A nanobody against a Streptomyces HEAT repeat-containing protein

The target was a Streptomyces HEAT repeat-containing protein, possibly a single domain of it: MSSFFDRSRNLTVIRDVDVACTQLEQALADADPTLVPGLQHALDLLRNLPSSEEDLTTEWARGVLAAAGVDPKHEVRATKALRDAKPELSLAAAVEIAKKVAR

The starting design was a 121-residue nanobody: QVQLQESGGGVVGPGGSLRLACAFSGRTFGLLAMAWFRQTPGEERDFVAAIHRLFGSTSYGDFVEGRFTITRDNAKNTVNLQMNFLKPEDTADYYCAAILPVSGGRAYYYWGQGTQVTVSS

Co-folded model of the target and the binder:
């Protein structure tokens, strides 16, 4: 899924869940038939987890602001902290991320 | 629980270097960041540096001014702080912290015991 950010200046999001799903899919391709039902069940459970690129970005931002001791509601300081942590973020992107964390 | 143990503190002259290490173990799932803070007596802890779990990003306090570098060594389960061009003002107790999310968008901090850095004139 592409984001509204400039691709050359945006965060690339790879979730741990996506990596785990890829590994399970590979394991399914070569699995002993007796293991297939269990591997498929695990894959189904992972695919049903609630998650999104937006959730990961917000989680990252909470960590940045918490470490810096910045109140997310202080938009100017929050935006600066986010851009300091990831300089390739555009100003517009950092403002939008800060607003989401403040909610 | 997360277990944190700092090491590498000591006494150096102005302009000197030190490398702090924080060995961590225990539950690290859901960790937002590993960080370093410092404190002088009678003052609040100051943010020094953080290495975030996501996107390979790092943050530094303004006073660092490019002199310190935080890194993580996953093979050794350590987070390190390379401190260069030390000034007397950097004299403090340095604490490693693990930052975890809690409900309501807040964060919880696990703290180490601290390691003293003294920059003597």
């Amino acid at each position: 899924m592409s984001s509204f950010f400039d691709r050359s200046r945006n965060l690339t999001v790879i979730r741990d869940v996506d990596v785990a799903c890829t590994q399970l899919e590979q394991a399914l391709a070569d699995a002993d038939p007796t293991l297939v039902p269990g591997l498929q069940h695990a894959l189904d459970l992972l695919r049903n987890l609630p998650s999104s690129e937006e959730d990961l970005t917000t989680e990252w931002a909470r960590g940045v602001l918490a470490a810096a001791g910045v109140d997310p509601k202080h938009e100017v300081r929050a935006t600066k902290a986010l851009r300091d942590a990831k300089p390739e973020l555009s100003l517009a992107a950092a403002v939008e991320i800060a607003k989401k964390v403040a909610r | 629980q997360v277990q944190l143990q700092e090491s590498g503190g000591g006494v150096v002259g102005p302009g000197g270097s030190l490398r702090l290490a924080c060995a961590f173990s225990g539950r690290t799932f859901g960790l937002l960041a590993m960080a370093w803070f410092r404190q002088t007596p009678g003052e609040e802890r100051d943010f020094v540096a953080a290495i975030h779990r996501l996107f390979g990003s790092t943050s530094y306090g303004d006073f660092v001014e490019g002199r310190f570098t935080i890194t993580r060594d996953n093979a050794k389960n350590t987070v390190n702080l390379q401190m260069n061009f030390l000034k007397p003002e950097d004299t403090a107790d340095y604490y490693c912290a693990a930052i975890l999310p809690v409900s309501g968008g807040r964060a919880y901090y696990y703290w180490g015991q601290g390691t003293q850095v003294t920059v003597s004139s």

All structures and binding changes here were computed, with nothing measured at the bench. Numbering is sequential along each chain, not by an antibody scheme.

The nanobody sat mainly against the target's helical stretch from L56 to A67. In CDR2, L54 and F55 flanked target W60, S57 hydrogen-bonded to it, and R53 formed a salt bridge with target E59. L32 of CDR1 lay on target E59, R62 and G63, while framework F47 and CDR3 residues I99 and Y109 met the alanines farther along. Each candidate was compared with the best design so far, the parent sequence.

The first candidate carried A107T in CDR3, where alanine only grazed target A66. Computed binding went up. Threonine packed against A66, its larger, branched side chain probably closing a small gap. The mutation was kept.

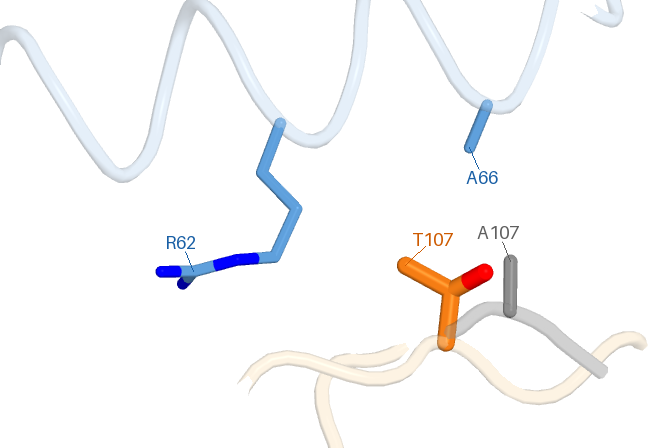
A107T beside target R62 and A66, with the old side chain gray, the new one orange and target residues blue. Dashes in these pictures mark polar contacts in a single prediction; the text counts only contacts that most of the models share.

Next came R53Y/F55L/I99M. R53 paired with target E59, F55 lay on target L56, T57 and W60, and I99 touched target A67. Computed binding fell sharply, and the parent stayed. No reliable pose emerged. Losing a charge pair and an aromatic ring together may have been costly, but the effects could not be separated.

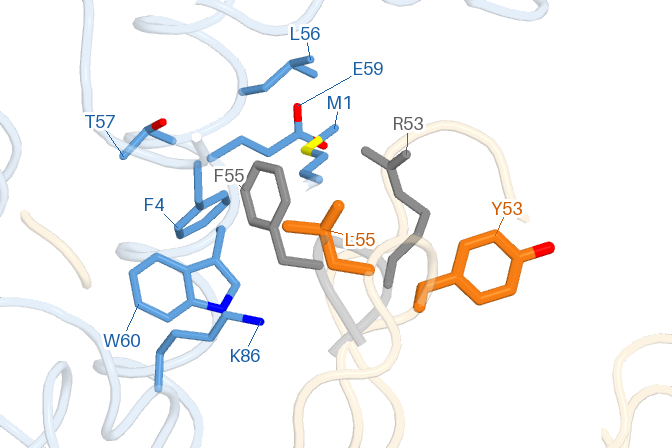
F55L and R53Y, overlaid on the parent's pose, near target L56, T57, E59 and W60.

L54V/Y109K changed a CDR2 leucine resting on target L56, E59 and W60, and a tyrosine that packed on target A66 and hydrogen-bonded to its backbone. This was expected to be a far weaker binder and was dropped. Its placement was uncertain. Valine has less reach, and lysine would put a charge against a nonpolar spot; either could have hurt.

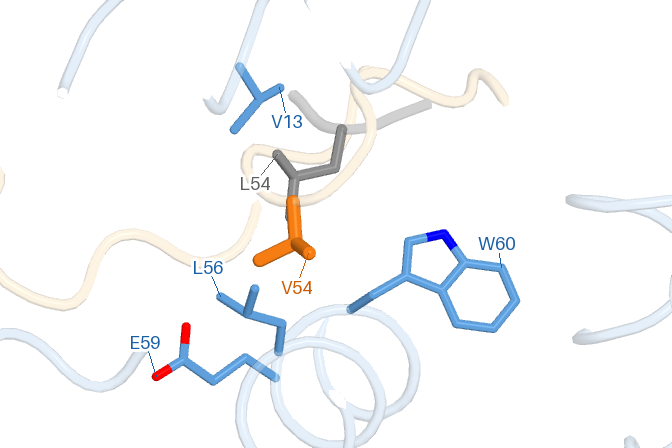
L54V with target L56, E59 and W60.

L54Y/Y109F altered the same two residues, with the same parent contacts. Computed binding rose, and both mutations entered the parent sequence. Y54 kept the leucine's packing and hydrogen-bonded to target E59, while F109 stayed on target A66 without a hydroxyl. Binder S57 gained packing on target W60 and a hydrogen bond to the target A85 backbone, although R53 lost its salt bridge. The extra CDR2 contacts plausibly helped, but neither mutation was tested alone.

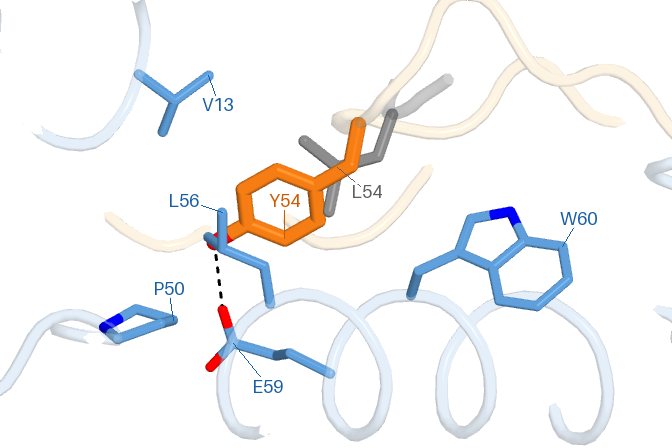
L54Y with target P50, L56, E59 and W60.

In T58P/F109W, the CDR2 threonine had only skimmed target D84 and A85, and the phenylalanine had rested on target A66. Computed binding dropped steeply, so neither was kept. The model found no convincing pose. Proline may have distorted the backbone next to binder S57, or tryptophan may have been too bulky.

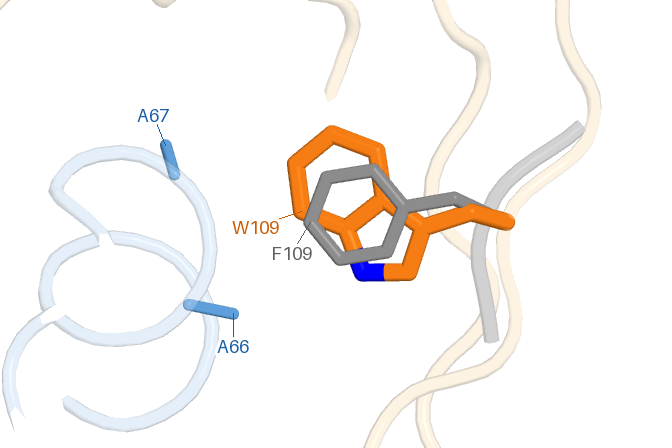
F109W, overlaid on the parent's pose, beside target A66 and A67.

R53K/S59T involved CDR2 residues with only glancing contacts, R53 to target L49 and S59 to target V64 and A85. The candidate was expected to be a weaker binder and was set aside. K53 made no lasting contact. T59 packed on V64 and A85, but binder S57 lost its packing on target W60 and its bond to A85, perhaps a poor trade.

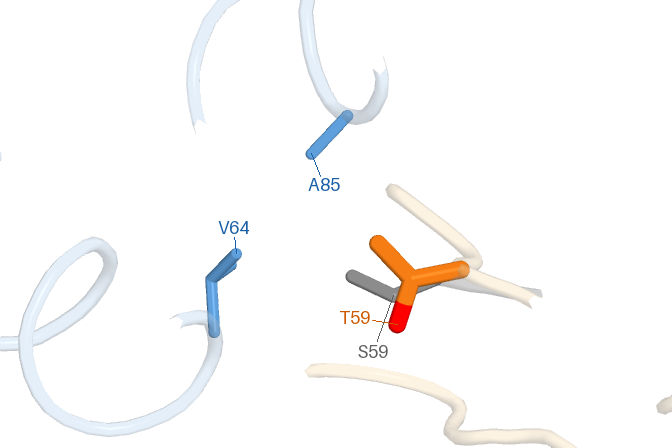
S59T with target V64 and A85.

R53K/G56N again replaced the arginine near target L49, along with a CDR2 glycine that had no regular contact. Computed binding went far down, leaving the parent in place. With no trustworthy pose, contacts offered no explanation, though the turn may need glycine's backbone freedom.

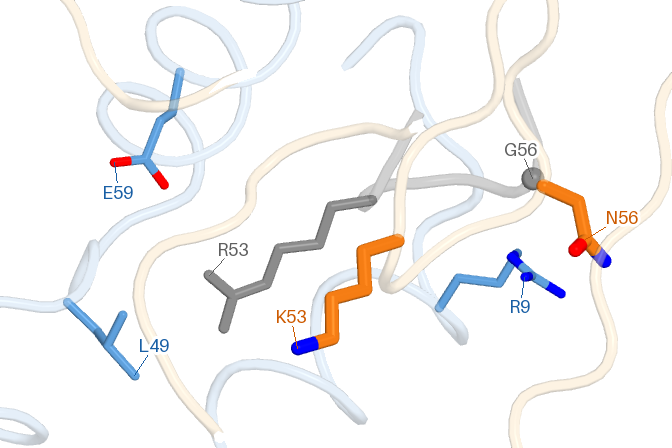
R53K and G56N, overlaid on the parent's pose, near target R9, L49 and E59.

H52Y replaced a CDR2 histidine that touched target V64. Computed binding was essentially unchanged, and the mutation was not adopted here. Tyrosine spread across target W60, G63, V64 and A67, while binder F47 lost target A68. The ring evidently fitted, but broader contact alone brought no predicted gain.

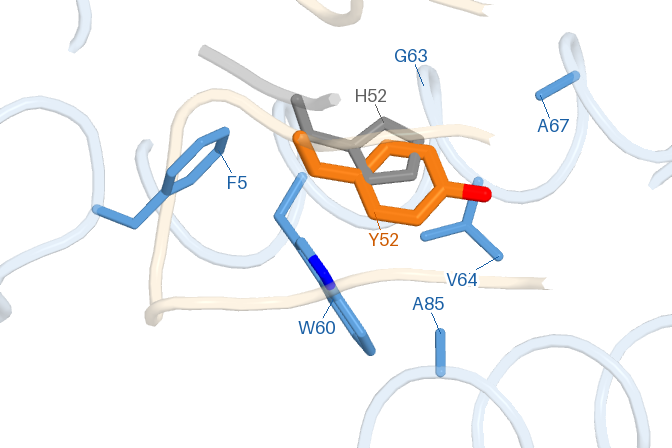
H52Y with target W60, G63, V64 and A67.

H52W/F55M changed that histidine on target V64 and the phenylalanine on target F5, L56 and W60. A much weaker binder was predicted, and the parent was retained. No pose could be trusted. Tryptophan may have overfilled the space that held tyrosine, or methionine may have been a poor substitute for a flat ring.

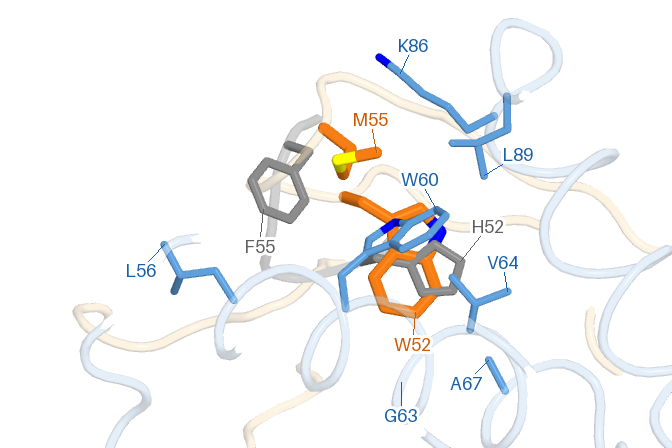
F55M and H52W with target L56, W60, V64 and K86.

The following candidate was S57A/G105T. S57 packed on target W60 and hydrogen-bonded to both it and the A85 backbone; G105, in CDR3, brushed target R62. Computed binding fell a long way, and the pair was discarded. The pose was unresolved. Alanine lacks serine's hydrogen-bonding hydroxyl, a plausible cause, though threonine may also have strained CDR3.

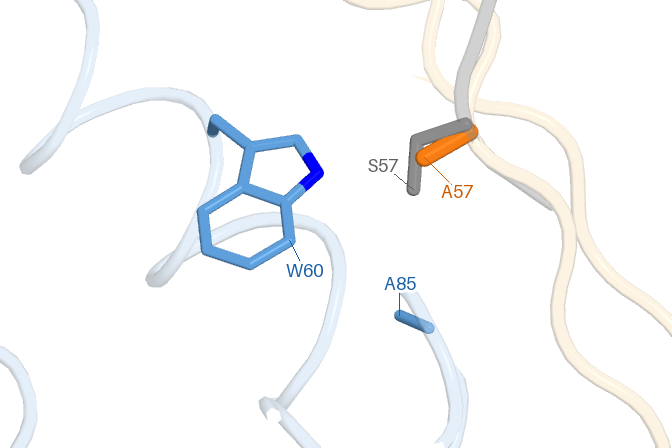
S57A, overlaid on the parent's pose, with target W60 and A85.

F29L/Y54G/G105T changed a CDR1 ring lying on target L45, L46 and L49, the tyrosine on target L56, E59 and W60, and the glycine near target R62. It was expected to bind far more weakly and was not kept. L29 lost steady contact, and G54 scarcely reached W60. New contacts, including T105 on target V101 and a backbone hydrogen bond from binder G104 to R62, apparently could not replace the two rings.

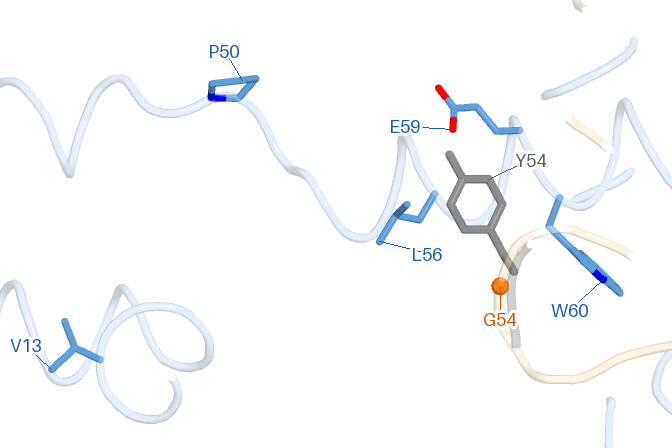
Y54G with target L56, E59 and W60.

R27I/Y54P paired a CDR1 arginine that made no steady contact with the same tyrosine on target L56, E59 and W60. Computed binding went down sharply, and the parent stood. I27 stayed clear of the target, P54 retained only W60, and binder S57 lost its W60 packing and its bond to target A85. Proline, short and rigid, was the likelier cause.

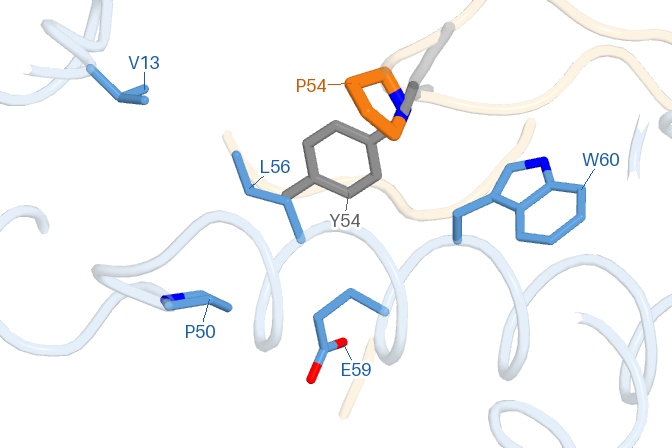
Y54P with target L56, E59 and W60.

H52Y/P101S/Y108R combined the histidine on target V64 with two CDR3 residues that had no lasting contact. This was expected to be a stronger binder, and it became the parent sequence. Y52 again covered target W60, G63, V64 and A67, S101 lightly touched target E59 and R62, and R108 made no steady contact. Binder F55 regained target T57. Since H52Y alone had been neutral, one or both CDR3 mutations probably contributed, perhaps by reshaping the loop; the contacts did not settle this.

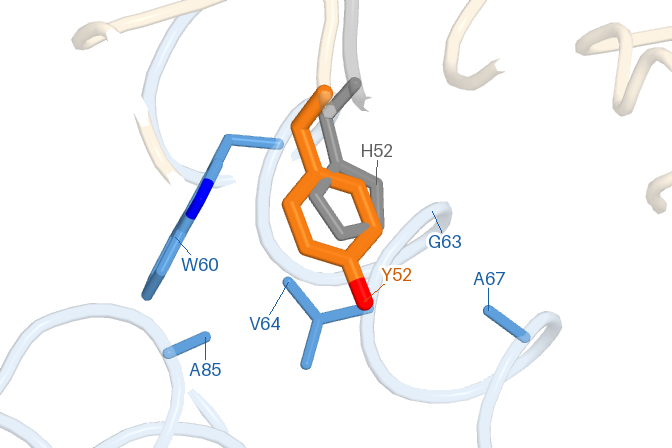
H52Y with target W60, G63, V64, A67 and A85.

For T58M/I99S, the threonine lay at the edge of target D84 and A85, and the isoleucine covered target A66 and A67. Computed binding declined steeply, and both were rejected. M58 remained marginal, while S99 lost steady contact. Binder S57 also lost its bond to A85, and T107 slipped off target R62. A small polar residue probably left the alanines poorly covered.

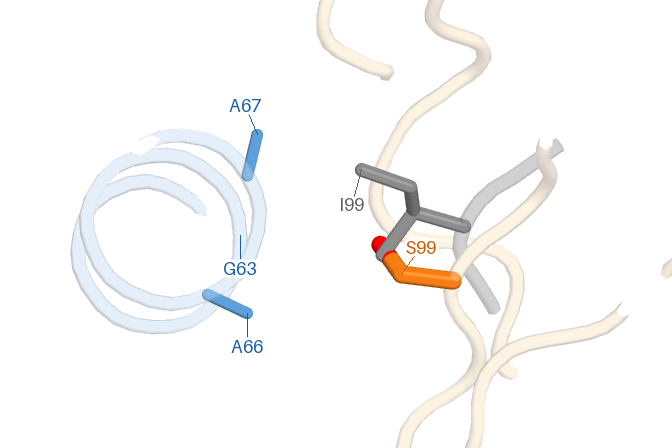
I99S with target G63, A66 and A67.

Y52Q/I99L/G105N replaced the tyrosine spanning target W60 to A67, the isoleucine on target A66 and A67, and a glycine whose backbone now hydrogen-bonded to target R62. The prediction was a far weaker binder, so the parent remained. No dependable pose was found. Loss of the ring, altered branching or a less flexible loop could each have mattered.

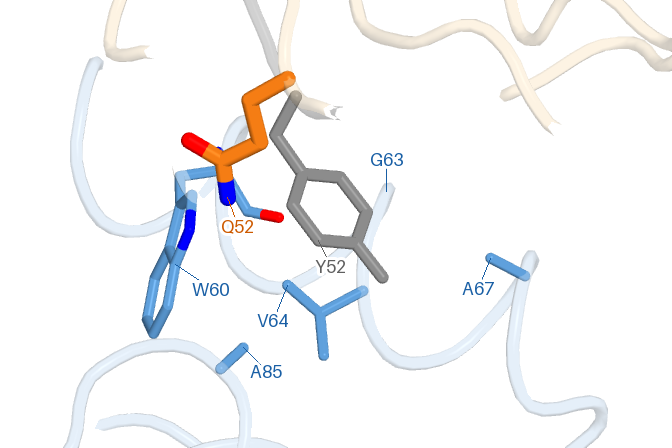
Y52Q, overlaid on the parent's pose, with target W60, G63, V64 and A67.

In G30I/L32E/F109M, the CDR1 glycine had no steady contact, the leucine lay on target E59, R62 and G63, and the phenylalanine on target A66. Computed binding went far down, and the candidate was dropped. It had no well-defined pose. Glutamate might have been repelled by E59 despite the nearby R62, although the other mutations could share the cause.

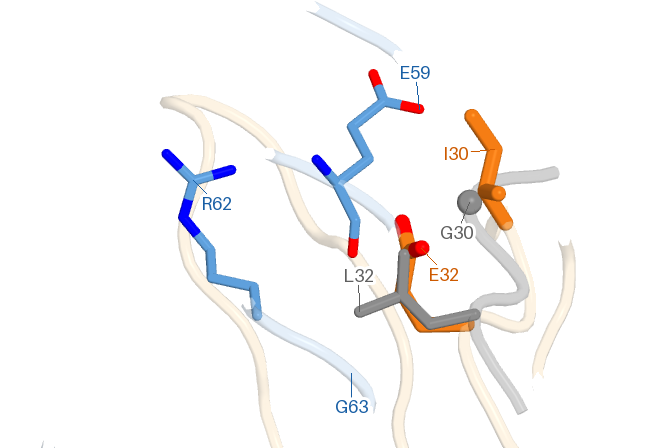
L32E and G30I with target E59, R62 and G63.

The best design overall carried H52Y/L54Y/P101S/A107T/Y108R/Y109F. It was expected to be a far stronger binder than the start, with moderate confidence in the modelled interface. Its sequence was: QVQLQESGGGVVGPGGSLRLACAFSGRTFGLLAMAWFRQTPGEERDFVAAIYRYFGSTSYGDFVEGRFTITRDNAKNTVNLQMNFLKPEDTADYYCAAILSVSGGRTRFYWGQGTQVTVSS

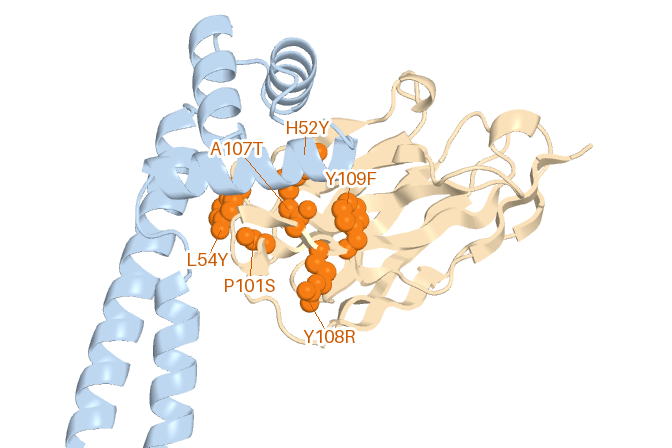
The final complex, with the target pale blue, the binder pale orange and side chains that differ from the start as orange spheres.

The predictions favored a binder that covered the target's L56 to A67 stretch with rings and other nonpolar side chains. Around target W60, they favored tyrosine at binder position 54, phenylalanine at 55, and tyrosine at 52, though that was no better than histidine by itself. A small hydroxyl-bearing serine at 57 bridged target W60 and the A85 backbone. Over target A66 and A67, the preferred binder residues were I99, F109 and T107, the only gain traced to a single mutation. Binder F29 covered target L45 and L49, L32 lay across target E59, R62 and G63, and G105 offered its backbone to R62. The starting salt bridge to E59 was dispensable.

The predictions disfavored shrinking position 54, removing the rings at 29, 52, 55 or 109, placing polar or charged side chains at 32, 99 or 109, and enlarging 52 or 109 to tryptophan. Prolines in CDR2 and replacements of glycines 30, 56 and 105 also fared poorly. These mutations all came in combinations, so each caution remains an inference.